Side-chain swaps in a nanobody modeled against a Macrococcus YpoC family protein

The target is a YpoC family protein from Macrococcus, possibly a single domain of it.

Target sequence: MNTRVKELEQILDVYSSERMLNSNEAKQLLDEYYHYILHLMNELNGVSHEKQVSSFTIKPLNYDERIQYINERKYHFMGYQQMKTMINELNKLIAVQHIKKKRQQ

The binder is a 125-residue nanobody with this starting sequence: QVQLVESGGGSVQAGGSLRLSCAASGRTFGIVLVAWFRQAPGKERENVAVIFSSGGRTYYAESVKGRFTISRDNAKNTVYLQMNSLKPEDTAVYYCAALVKERDPYGNPIPVIYWGQGTQVTVSS

Backbone model:
Amino acid sequence: MNTRVKELEQILDVYSSERMLNSNEAKQLLDEYYHYILHLMNELNGVSHEKQVSSFTIKPLNYDERIQYINERKYHFMGYQQMKTMINELNKLIAVQHIKKKRQQ
Amino acid sequence: QVQLVESGGGSVQAGGSLRLSCAASGRTFGIVLVAWFRQAPGKERENVAVIFSSGGRTYYAESVKGRFTISRDNAKNTVYLQMNSLKPEDTAVYYCAALVKERDPYGNPIPVIYWGQGTQVTVSS
């Protein structure tokens, strides 16, 4: 897991437990956390420039529905939990892809 | 830029007390909160206590409620963690962190997180 992402989660977990995810500071951290999902999607799909989400061919299960769910609840406990789950799944998919790449070298 | 330095760690018998300090320096005006975290061997780092700059609101992890008190001395830019009734389970490296409102080169506000290097607390039975 990226050091910045773990750092964001540690602070965001505090805001979540205090029911303050809609505060101005938390919203900025949540926006960064959300954009990290798009960064991981680019990495998973081998895209050197950020692309529209709908152009990705390699996706976690139910990705499009889950992104819609997140966007509707980005500054709420349920949206934050879905982002955590999505990032965890994306990290696993990228790790598998990286292992396969090394074996093909 | 903000720098955080922890101090006050050490060894103590179960039931004893310690007071940790987190001294902040640099551009401390933008600090939104200061938090104490701890990491025991083989475990993930966990939040222990938080103090917010606005209103002085505090938060405590359930495992330390009633035993630990977080407080602030604004004149010294220092946050304290008073740890009473210490248990062997409190043994960990304790870190302070600060969430700071800074500005990017275009003047837009951005939140930045700073960490101290940690101080060891050891509680023997």
């Amino acid at each position: 897991m990226n050091t910045r992402v773990k750092e964001l989660e540690q602070i965001l977990d505090v805001y979540s437990s205090e029911r303050m995810l809609n505060s101005n500071e938390a919203k900025q951290l949540l926006d960064e956390y959300y954009h990290y999902i798009l960064h991981l999607m680019n990495e998973l799909n081998g895209v050197s420039h950020e692309k529209q989400v709908s152009s990705f061919t390699i996706k976690p299960l139910n990705y499009d529905e889950r992104i819609q769910y997140i966007n509707e609840r980005k500054y709420h406990f349920m949206g934050y939990q879905q982002m955590k789950t999505m990032i965890n799944e994306l990290n696993k998919l990228i790790a598998v892809q990286h292992i396969k790449k090394k074996r093909q070298q | 830029q903000v720098q955080l330095v922890e101090s006050g760690g050490g060894s103590v018998q179960a039931g004893g007390s310690l007071r940790l300090s987190c001294a902040a320096s640099g551009r401390t005006f933008g600090i939104v909160l200061v938090a104490w975290f701890r990491q025991a061997p083989g475990k993930e780092r966990e939040n222990v206590a938080v103090i917010f700059s606005s209103g002085g609101r505090t938060y405590y992890a359930e495992s330390v409620k009633g035993r630990f008190t977080i407080s602030r001395d604004n004149a010294k830019n220092t946050v304290y963690l008073q740890m009473n009734s210490l248990k062997p389970e409190d043994t960990a490296v304790y870190y302070c962190a600060a969430l700071v409102k800074e500005r990017d080169p275009y003047g837009n506000p951005i939140p930045v997180i700073y960490w101290g290097q940690g101080t060891q607390v050891t509680v023997s039975s």

The site is mostly helical and runs from target Arg4 to Leu29. It combines the nonpolar surfaces of Ile11, Val14, Tyr15, Leu29 and the loop residue Met20 with charged groups, including Glu7, Glu18 and Glu25. Numbering is sequential along each chain and follows no antibody scheme; all residues named here with numbers above 30 are the binder's. All structures and effects on binding are computed, and none has been tested experimentally. Each trial starts from, and is compared with, the best design so far, called the working design.

Trial 1. Serine 54 to proline in CDR2 is paired with proline 109 to glutamate in CDR3. Ser54 has no lasting target contact, while Pro109 makes a backbone hydrogen bond with target Gln28. The variant ranks better and becomes the working design. Glu109 keeps that bond, Pro54 stays off the target, and Leu99 replaces Lys101 in packing against target Glu25. These contacts do not explain the gain or assign it to either swap.

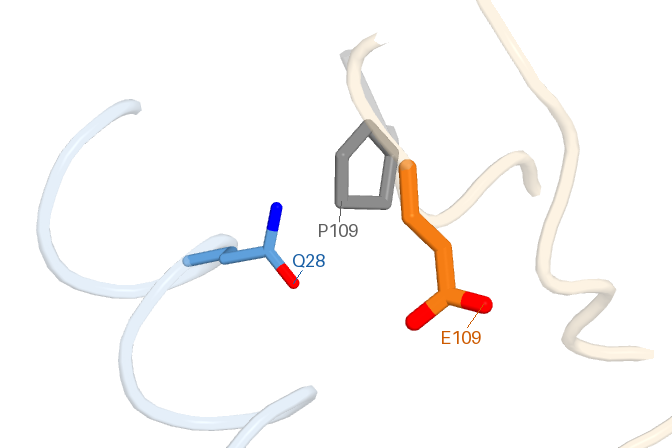
Proline 109 to glutamate beside target Gln28, with the old side chain gray, the new one orange and target residues blue. These views use one predicted model apiece and draw its polar contacts as dashes; the text follows the consensus of the predictions, so the two can differ.

Trial 2. Valine 50 to lysine alters a CDR2 residue resting on target Val14, and glutamate 109 to leucine alters the backbone partner of Gln28. The calculation strongly disfavors the pair and finds no reliable binding arrangement. A charge forced against Val14 is a plausible cause, although the swaps are not separated.

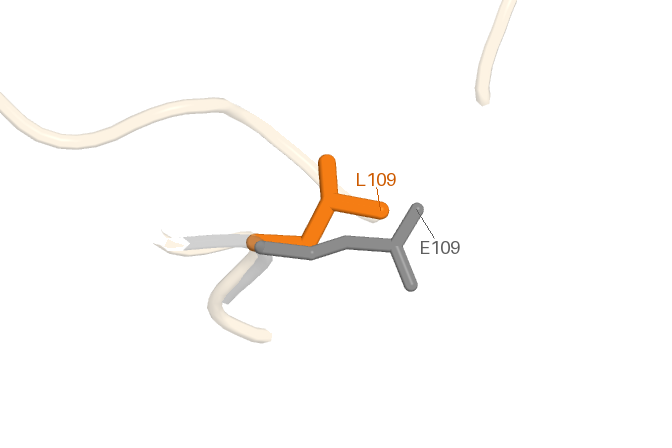
Glutamate 109 to leucine, overlaid on the earlier pose, with no target residue near enough to draw.

Trial 3. Isoleucine 113 to arginine changes a CDR3 side chain lying against target Glu7 and Ile11. The variant is a far poorer predicted binder, and the model cannot place it with confidence. Arginine might in principle pair with Glu7, but this spot seems to need compact, nonpolar packing.

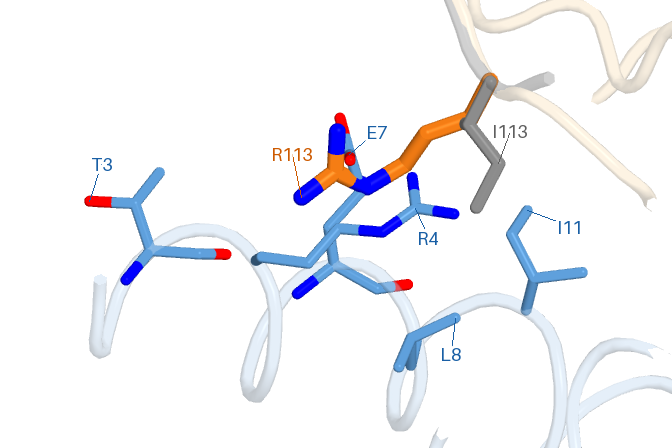
Isoleucine 113 to arginine, overlaid on the earlier pose, near target Arg4, Glu7, Leu8 and Ile11.

Trial 4. Leucine 99 to valine shortens a CDR3 residue that touches target Tyr15, Glu25 and Leu29. This swap is expected to reduce affinity sharply, and no dependable complex emerges. Valine is also nonpolar, but it branches closer to the backbone and probably lacks the reach to fill the same space.

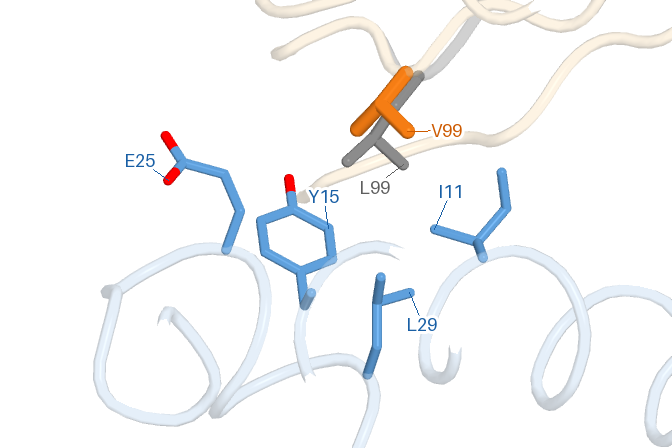
Leucine 99 to valine among target Ile11, Tyr15, Glu25 and Leu29.

Trial 5. Tyrosine 59 to phenylalanine removes the hydroxyl from a CDR2 ring set against target Ser17 and Glu18. It comes with isoleucine 113 to arginine, at the contact with Glu7 and Ile11. The pair ranks far worse, with its docking unresolved. Since Arg113 does this alone, the result reveals little about the hydroxyl.

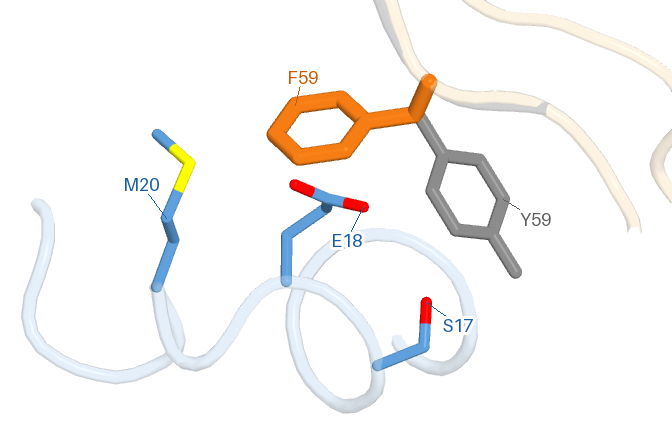
Tyrosine 59 to phenylalanine, overlaid on the earlier pose, beside target Ser17, Glu18 and Met20.

Trial 6. Phenylalanine 52 to methionine replaces a CDR2 ring that meets target Tyr15 and Met20. Predicted affinity falls steeply, and the binder's placement becomes uncertain. A flexible chain presumably cannot reproduce the broad, rigid face of an aromatic ring.

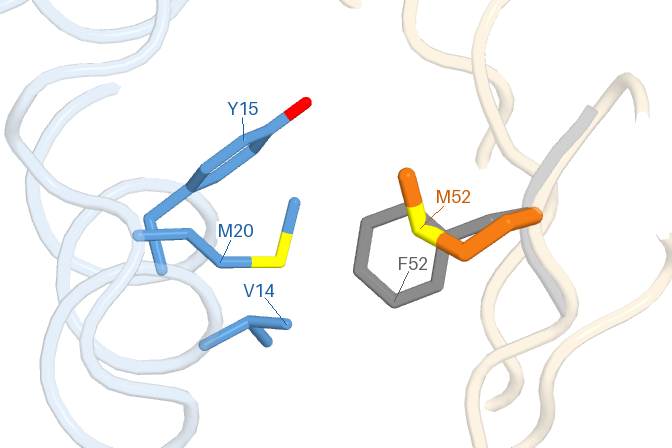
Phenylalanine 52 to methionine, overlaid on the earlier pose, near target Val14, Tyr15 and Met20.

Trial 7. Leucine 99 to serine and proline 111 to aspartate both lie in CDR3. Leu99 contacts target Tyr15, Glu25 and Leu29, and Pro111 sits on Gln28 and Leu29. The combination is heavily disfavored and yields no credible pose. Both swaps withdraw nonpolar cover from Leu29, so either could be responsible.

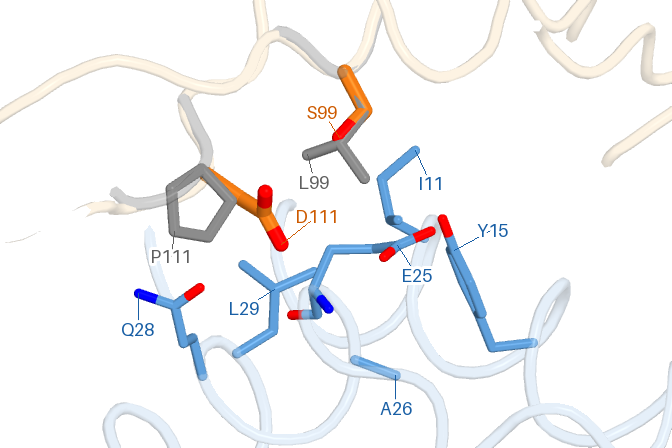
Proline 111 to aspartate and leucine 99 to serine, overlaid on the earlier pose, near target Tyr15, Glu25, Gln28 and Leu29.

Trial 8. Glycine 55 to asparagine affects a CDR2 position without a persistent target contact, and isoleucine 110 to valine trims a CDR3 residue that only grazes target Gln28. The ranking is essentially unchanged, so the working design stays. Asn55 remains uninvolved and Val110 still brushes Gln28, suggesting that neither position contributes much.

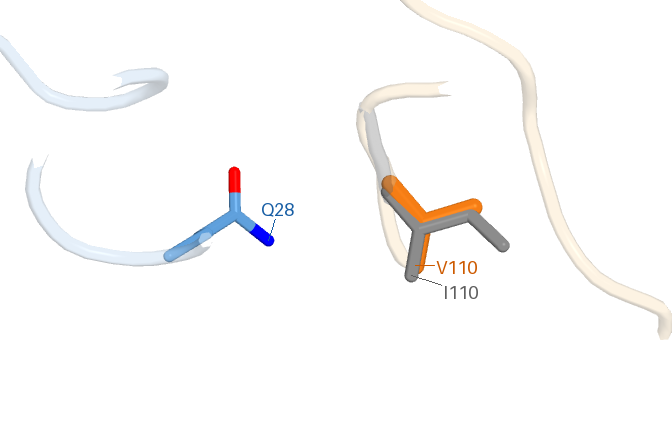
Isoleucine 110 to valine beside target Gln28.

Trial 9. Arginine 57 to asparagine changes the CDR2 residue that forms a salt bridge with target Glu18, while leucine 99 to lysine changes the contact with Tyr15, Glu25 and Leu29. A much poorer predicted binder results, with no trustworthy orientation. Losing the ion pair and placing a charge in a largely nonpolar space could each contribute.

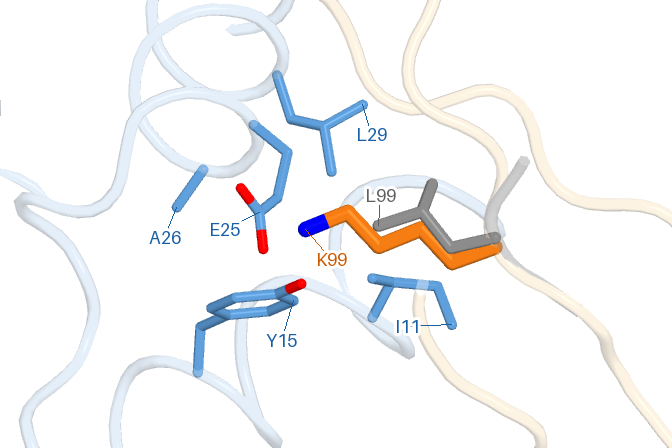
Leucine 99 to lysine, overlaid on the earlier pose, among target Ile11, Tyr15, Glu25 and Leu29.

Trial 10. Phenylalanine 52 to leucine puts a branched side chain where the ring meets target Tyr15 and Met20. It ranks far worse, and the model settles on no convincing complex. Together with the methionine result, this suggests that hydrophobicity is insufficient without the size and flatness of a ring.

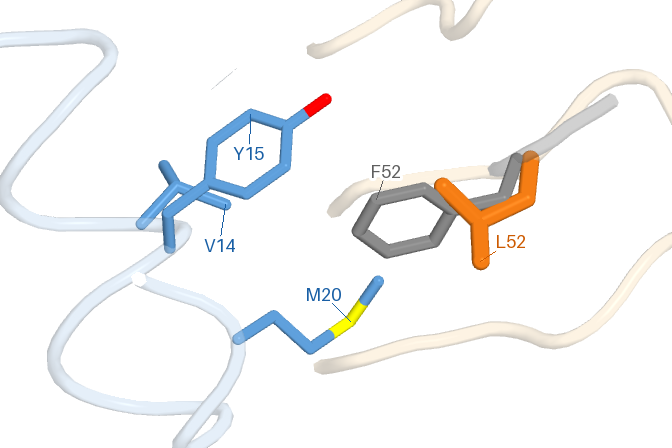
Phenylalanine 52 to leucine, overlaid on the earlier pose, near target Val14, Tyr15 and Met20.

Trial 11. Proline 111 to leucine changes the CDR3 residue on target Gln28 and Leu29. The swap is expected to enhance affinity and is carried forward. Leu111 keeps those contacts, takes over from Leu99 against Glu25, and makes a backbone hydrogen bond with target Arg4. Binder Arg57 now touches Met20, and Lys101 forms a salt bridge with Glu25. The longer nonpolar side chain probably covers this patch more completely.

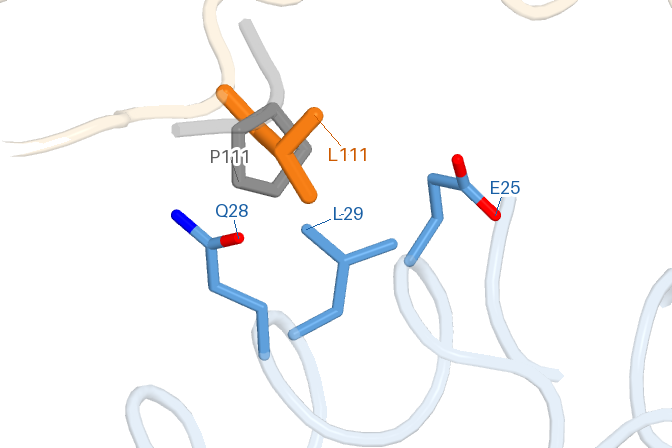
Proline 111 to leucine against target Glu25, Gln28 and Leu29.

Trial 12. Leucine 33 to histidine, in CDR1, accompanies tyrosine 59 to asparagine. Leu33 lies against target Ile11 and Tyr15, and Tyr59 spans Val14, Ser17 and Glu18. The calculation disfavors the pair. His33 keeps its packing and adds a hydrogen bond to Tyr15, while Asn59 hydrogen-bonds to Glu18 but leaves Val14 and Ser17. Binder Ile113 also gains contact with Ile11. The new polar bonds may not repay the cost of shedding water and losing the tyrosine ring.

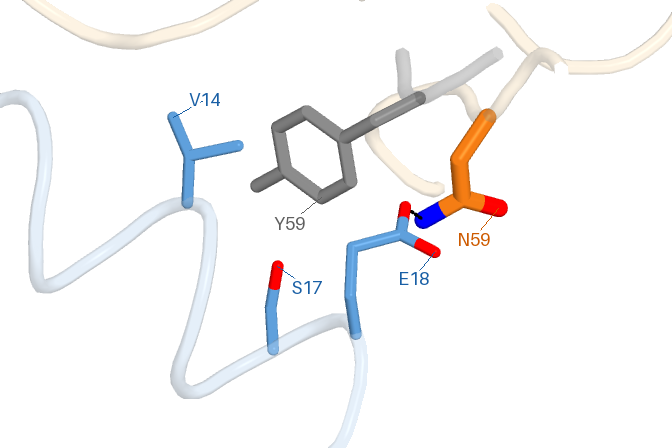
Tyrosine 59 to asparagine near target Val14, Ser17 and Glu18.

Trial 13. Leucine 33 to isoleucine reshapes the side chain on target Ile11 and Tyr15, and isoleucine 110 to threonine alters the marginal contact with Gln28. This variant ranks worse. Ile33 retains Ile11 but loses Tyr15, Thr110 still skims Gln28, and binder Arg57 parts from Met20. The shifted branch at position 33 is the likelier cause, though it is not tested alone.

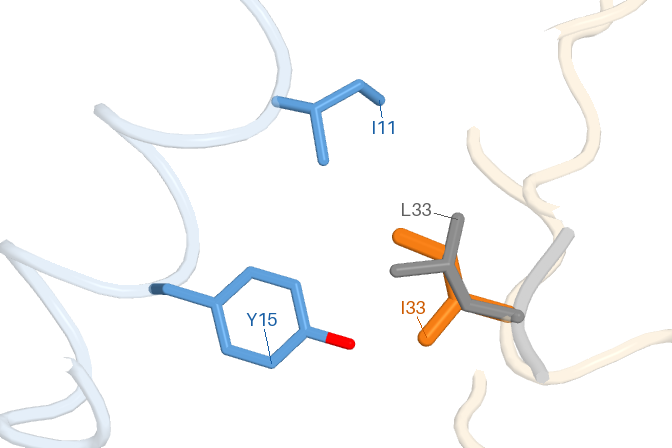
Leucine 33 to isoleucine beside target Ile11 and Tyr15.

Trial 14. Proline 105 to serine changes a CDR3 residue with no consistent target contact. Predicted affinity stays about level, and the swap is not kept. Serine does not engage the target either, and the loop apparently manages without proline's rigidity here.

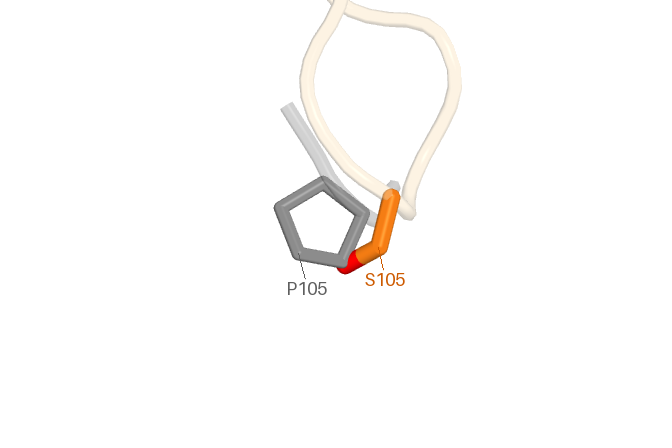
Proline 105 to serine, with no target residue close enough to show.

Trial 15. Phenylalanine 52 to glycine removes the side chain that now contacts target Val14, Tyr15 and Met20. The calculation strongly disfavors it and gives no well-defined binding mode. Glycine presumably leaves this nonpolar patch uncovered and may also loosen CDR2.

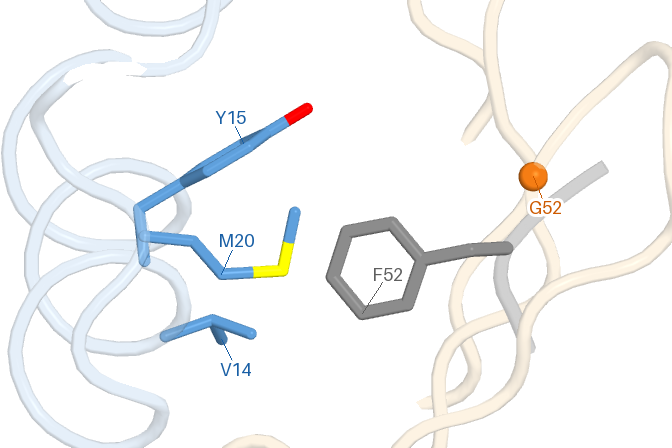
Phenylalanine 52 to glycine near target Val14, Tyr15 and Met20.

Trial 16. Phenylalanine 52 to tryptophan enlarges the ring against target Val14, Tyr15 and Met20. The result is a better predicted binder and the new working design. Trp52 preserves this packing and adds a hydrogen bond to Tyr15. Its indole probably suits the patch by combining a broad aromatic face, which methionine, leucine and glycine lack, with an NH donor.

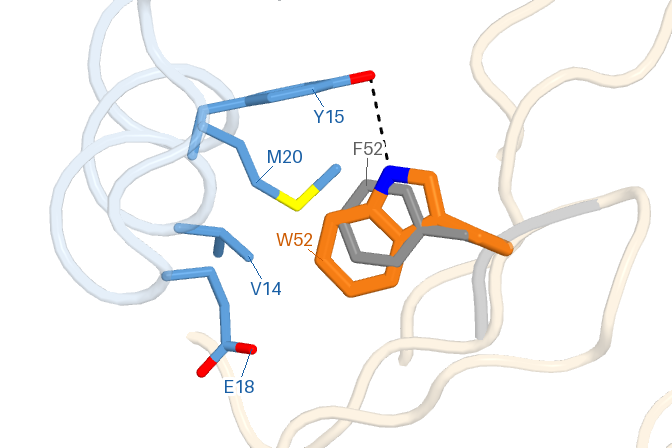
Phenylalanine 52 to tryptophan among target Val14, Tyr15, Glu18 and Met20.

Trial 17. Leucine 111 to lysine replaces the residue that covers target Glu25, Gln28 and Leu29 and makes a backbone hydrogen bond with Arg4. A large reduction in affinity is expected, and the complex cannot be modeled confidently. Despite the nearby Glu25, a charged group seems a poor substitute for nonpolar contact with Leu29.

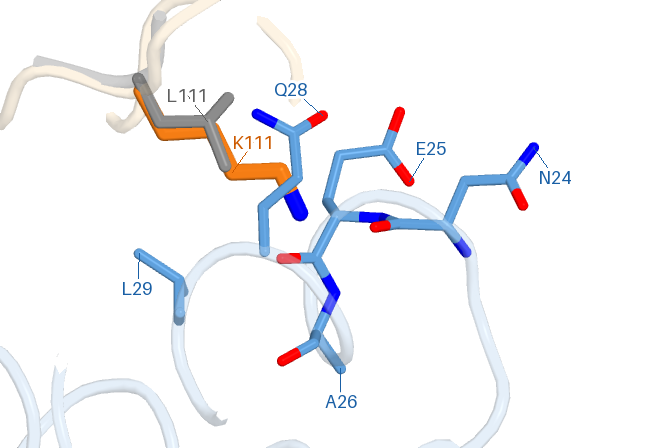
Leucine 111 to lysine, overlaid on the earlier pose, near target Glu25, Gln28 and Leu29.

Trial 18. Tryptophan 52 to phenylalanine is combined with glutamate 102 to aspartate in CDR3. Trp52 lies against target Val14, Tyr15 and Met20 and hydrogen-bonds to Tyr15, whereas Glu102 has no regular target partner. The pair ranks worse. Phe52 keeps the packing without the hydrogen bond, Asp102 stays uninvolved, and added packing of Arg57 on Glu18 and Lys101 on Glu25 does not compensate. Trial 16 points to the loss of tryptophan as the main cause.

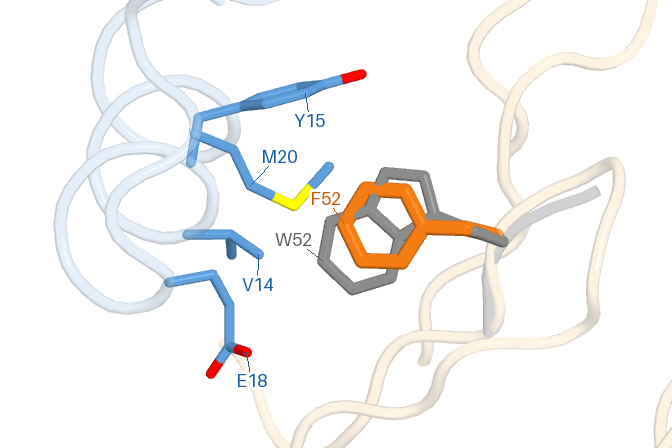
Tryptophan 52 to phenylalanine among target Val14, Tyr15, Glu18 and Met20.

Trial 19. Isoleucine 31 to arginine changes a CDR1 residue with no stable target contact, and leucine 111 to alanine shortens the partner of target Arg4, Glu25, Gln28 and Leu29. The variant is a poorer predicted binder. Arg31 finds no partner, and Ala111 still touches Gln28 and Leu29, with a backbone hydrogen bond to Gln28, but loses Arg4 and Glu25. Binder Leu99 gains Tyr15 and Glu25, while Trp52 leaves Tyr15 and Arg57 leaves Met20. Reduced bulk at 111 may shift the whole interface, though Arg31 cannot be excluded.

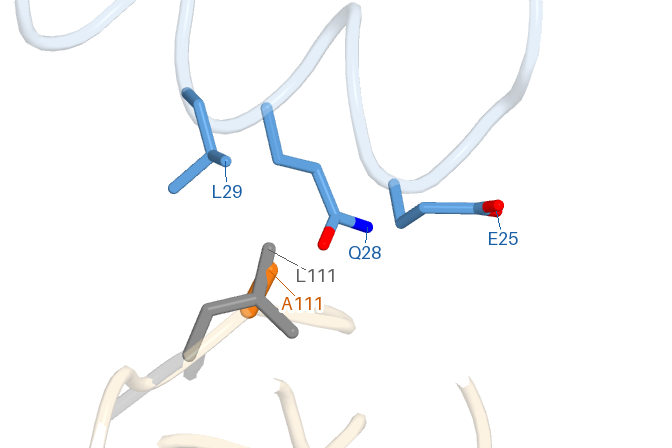
Leucine 111 to alanine beside target Glu25, Gln28 and Leu29.

The best design overall comes from trial 16 and carries serine 54 to proline, proline 109 to glutamate, proline 111 to leucine and phenylalanine 52 to tryptophan. It ranks far better than the start, and its interface is predicted with moderate confidence.

Final sequence: QVQLVESGGGSVQAGGSLRLSCAASGRTFGIVLVAWFRQAPGKERENVAVIWSPGGRTYYAESVKGRFTISRDNAKNTVYLQMNSLKPEDTAVYYCAALVKERDPYGNEILVIYWGQGTQVTVSS

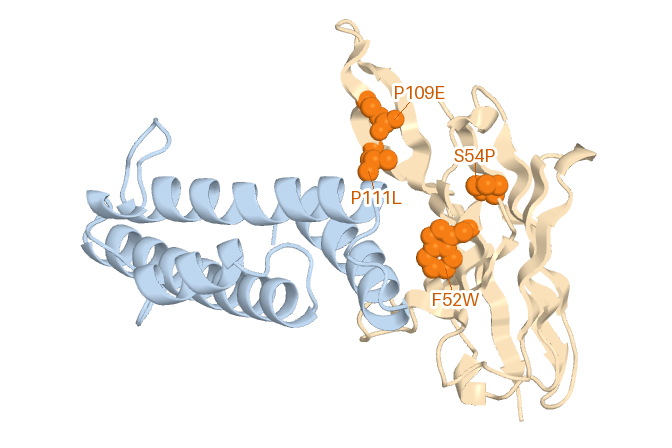
The final complex, with the target pale blue, the binder pale orange and the side chains that differ from the start as orange spheres.

For this target, the predictions favor closely fitted nonpolar packing bordered by polar contacts. The clearest preferences are a large aromatic at binder position 52, ideally tryptophan, against target Val14, Tyr15 and Met20; leucine at 111 across Glu25, Gln28 and Leu29; leucine at 99 beside Leu29; and isoleucine at 113 by Glu7. Paired swaps give weaker support for keeping binder Leu33 on Tyr15, Val50 on Val14, Tyr59 along Val14, Ser17 and Glu18, and Arg57 in its salt bridge with Glu18. The model also includes binder Phe37 on Gln10 and Ile11, Trp115 hydrogen-bonded to Glu7, and salt bridges from Glu44 to Lys6 and Lys101 to Glu25, none of them varied. Positions 55, 105 and 110 appear to tolerate modest change. The predictions argue against nonaromatic residues at 52, a shorter side chain at 99, and positive charge at 111 or 113, even with a target glutamate close by.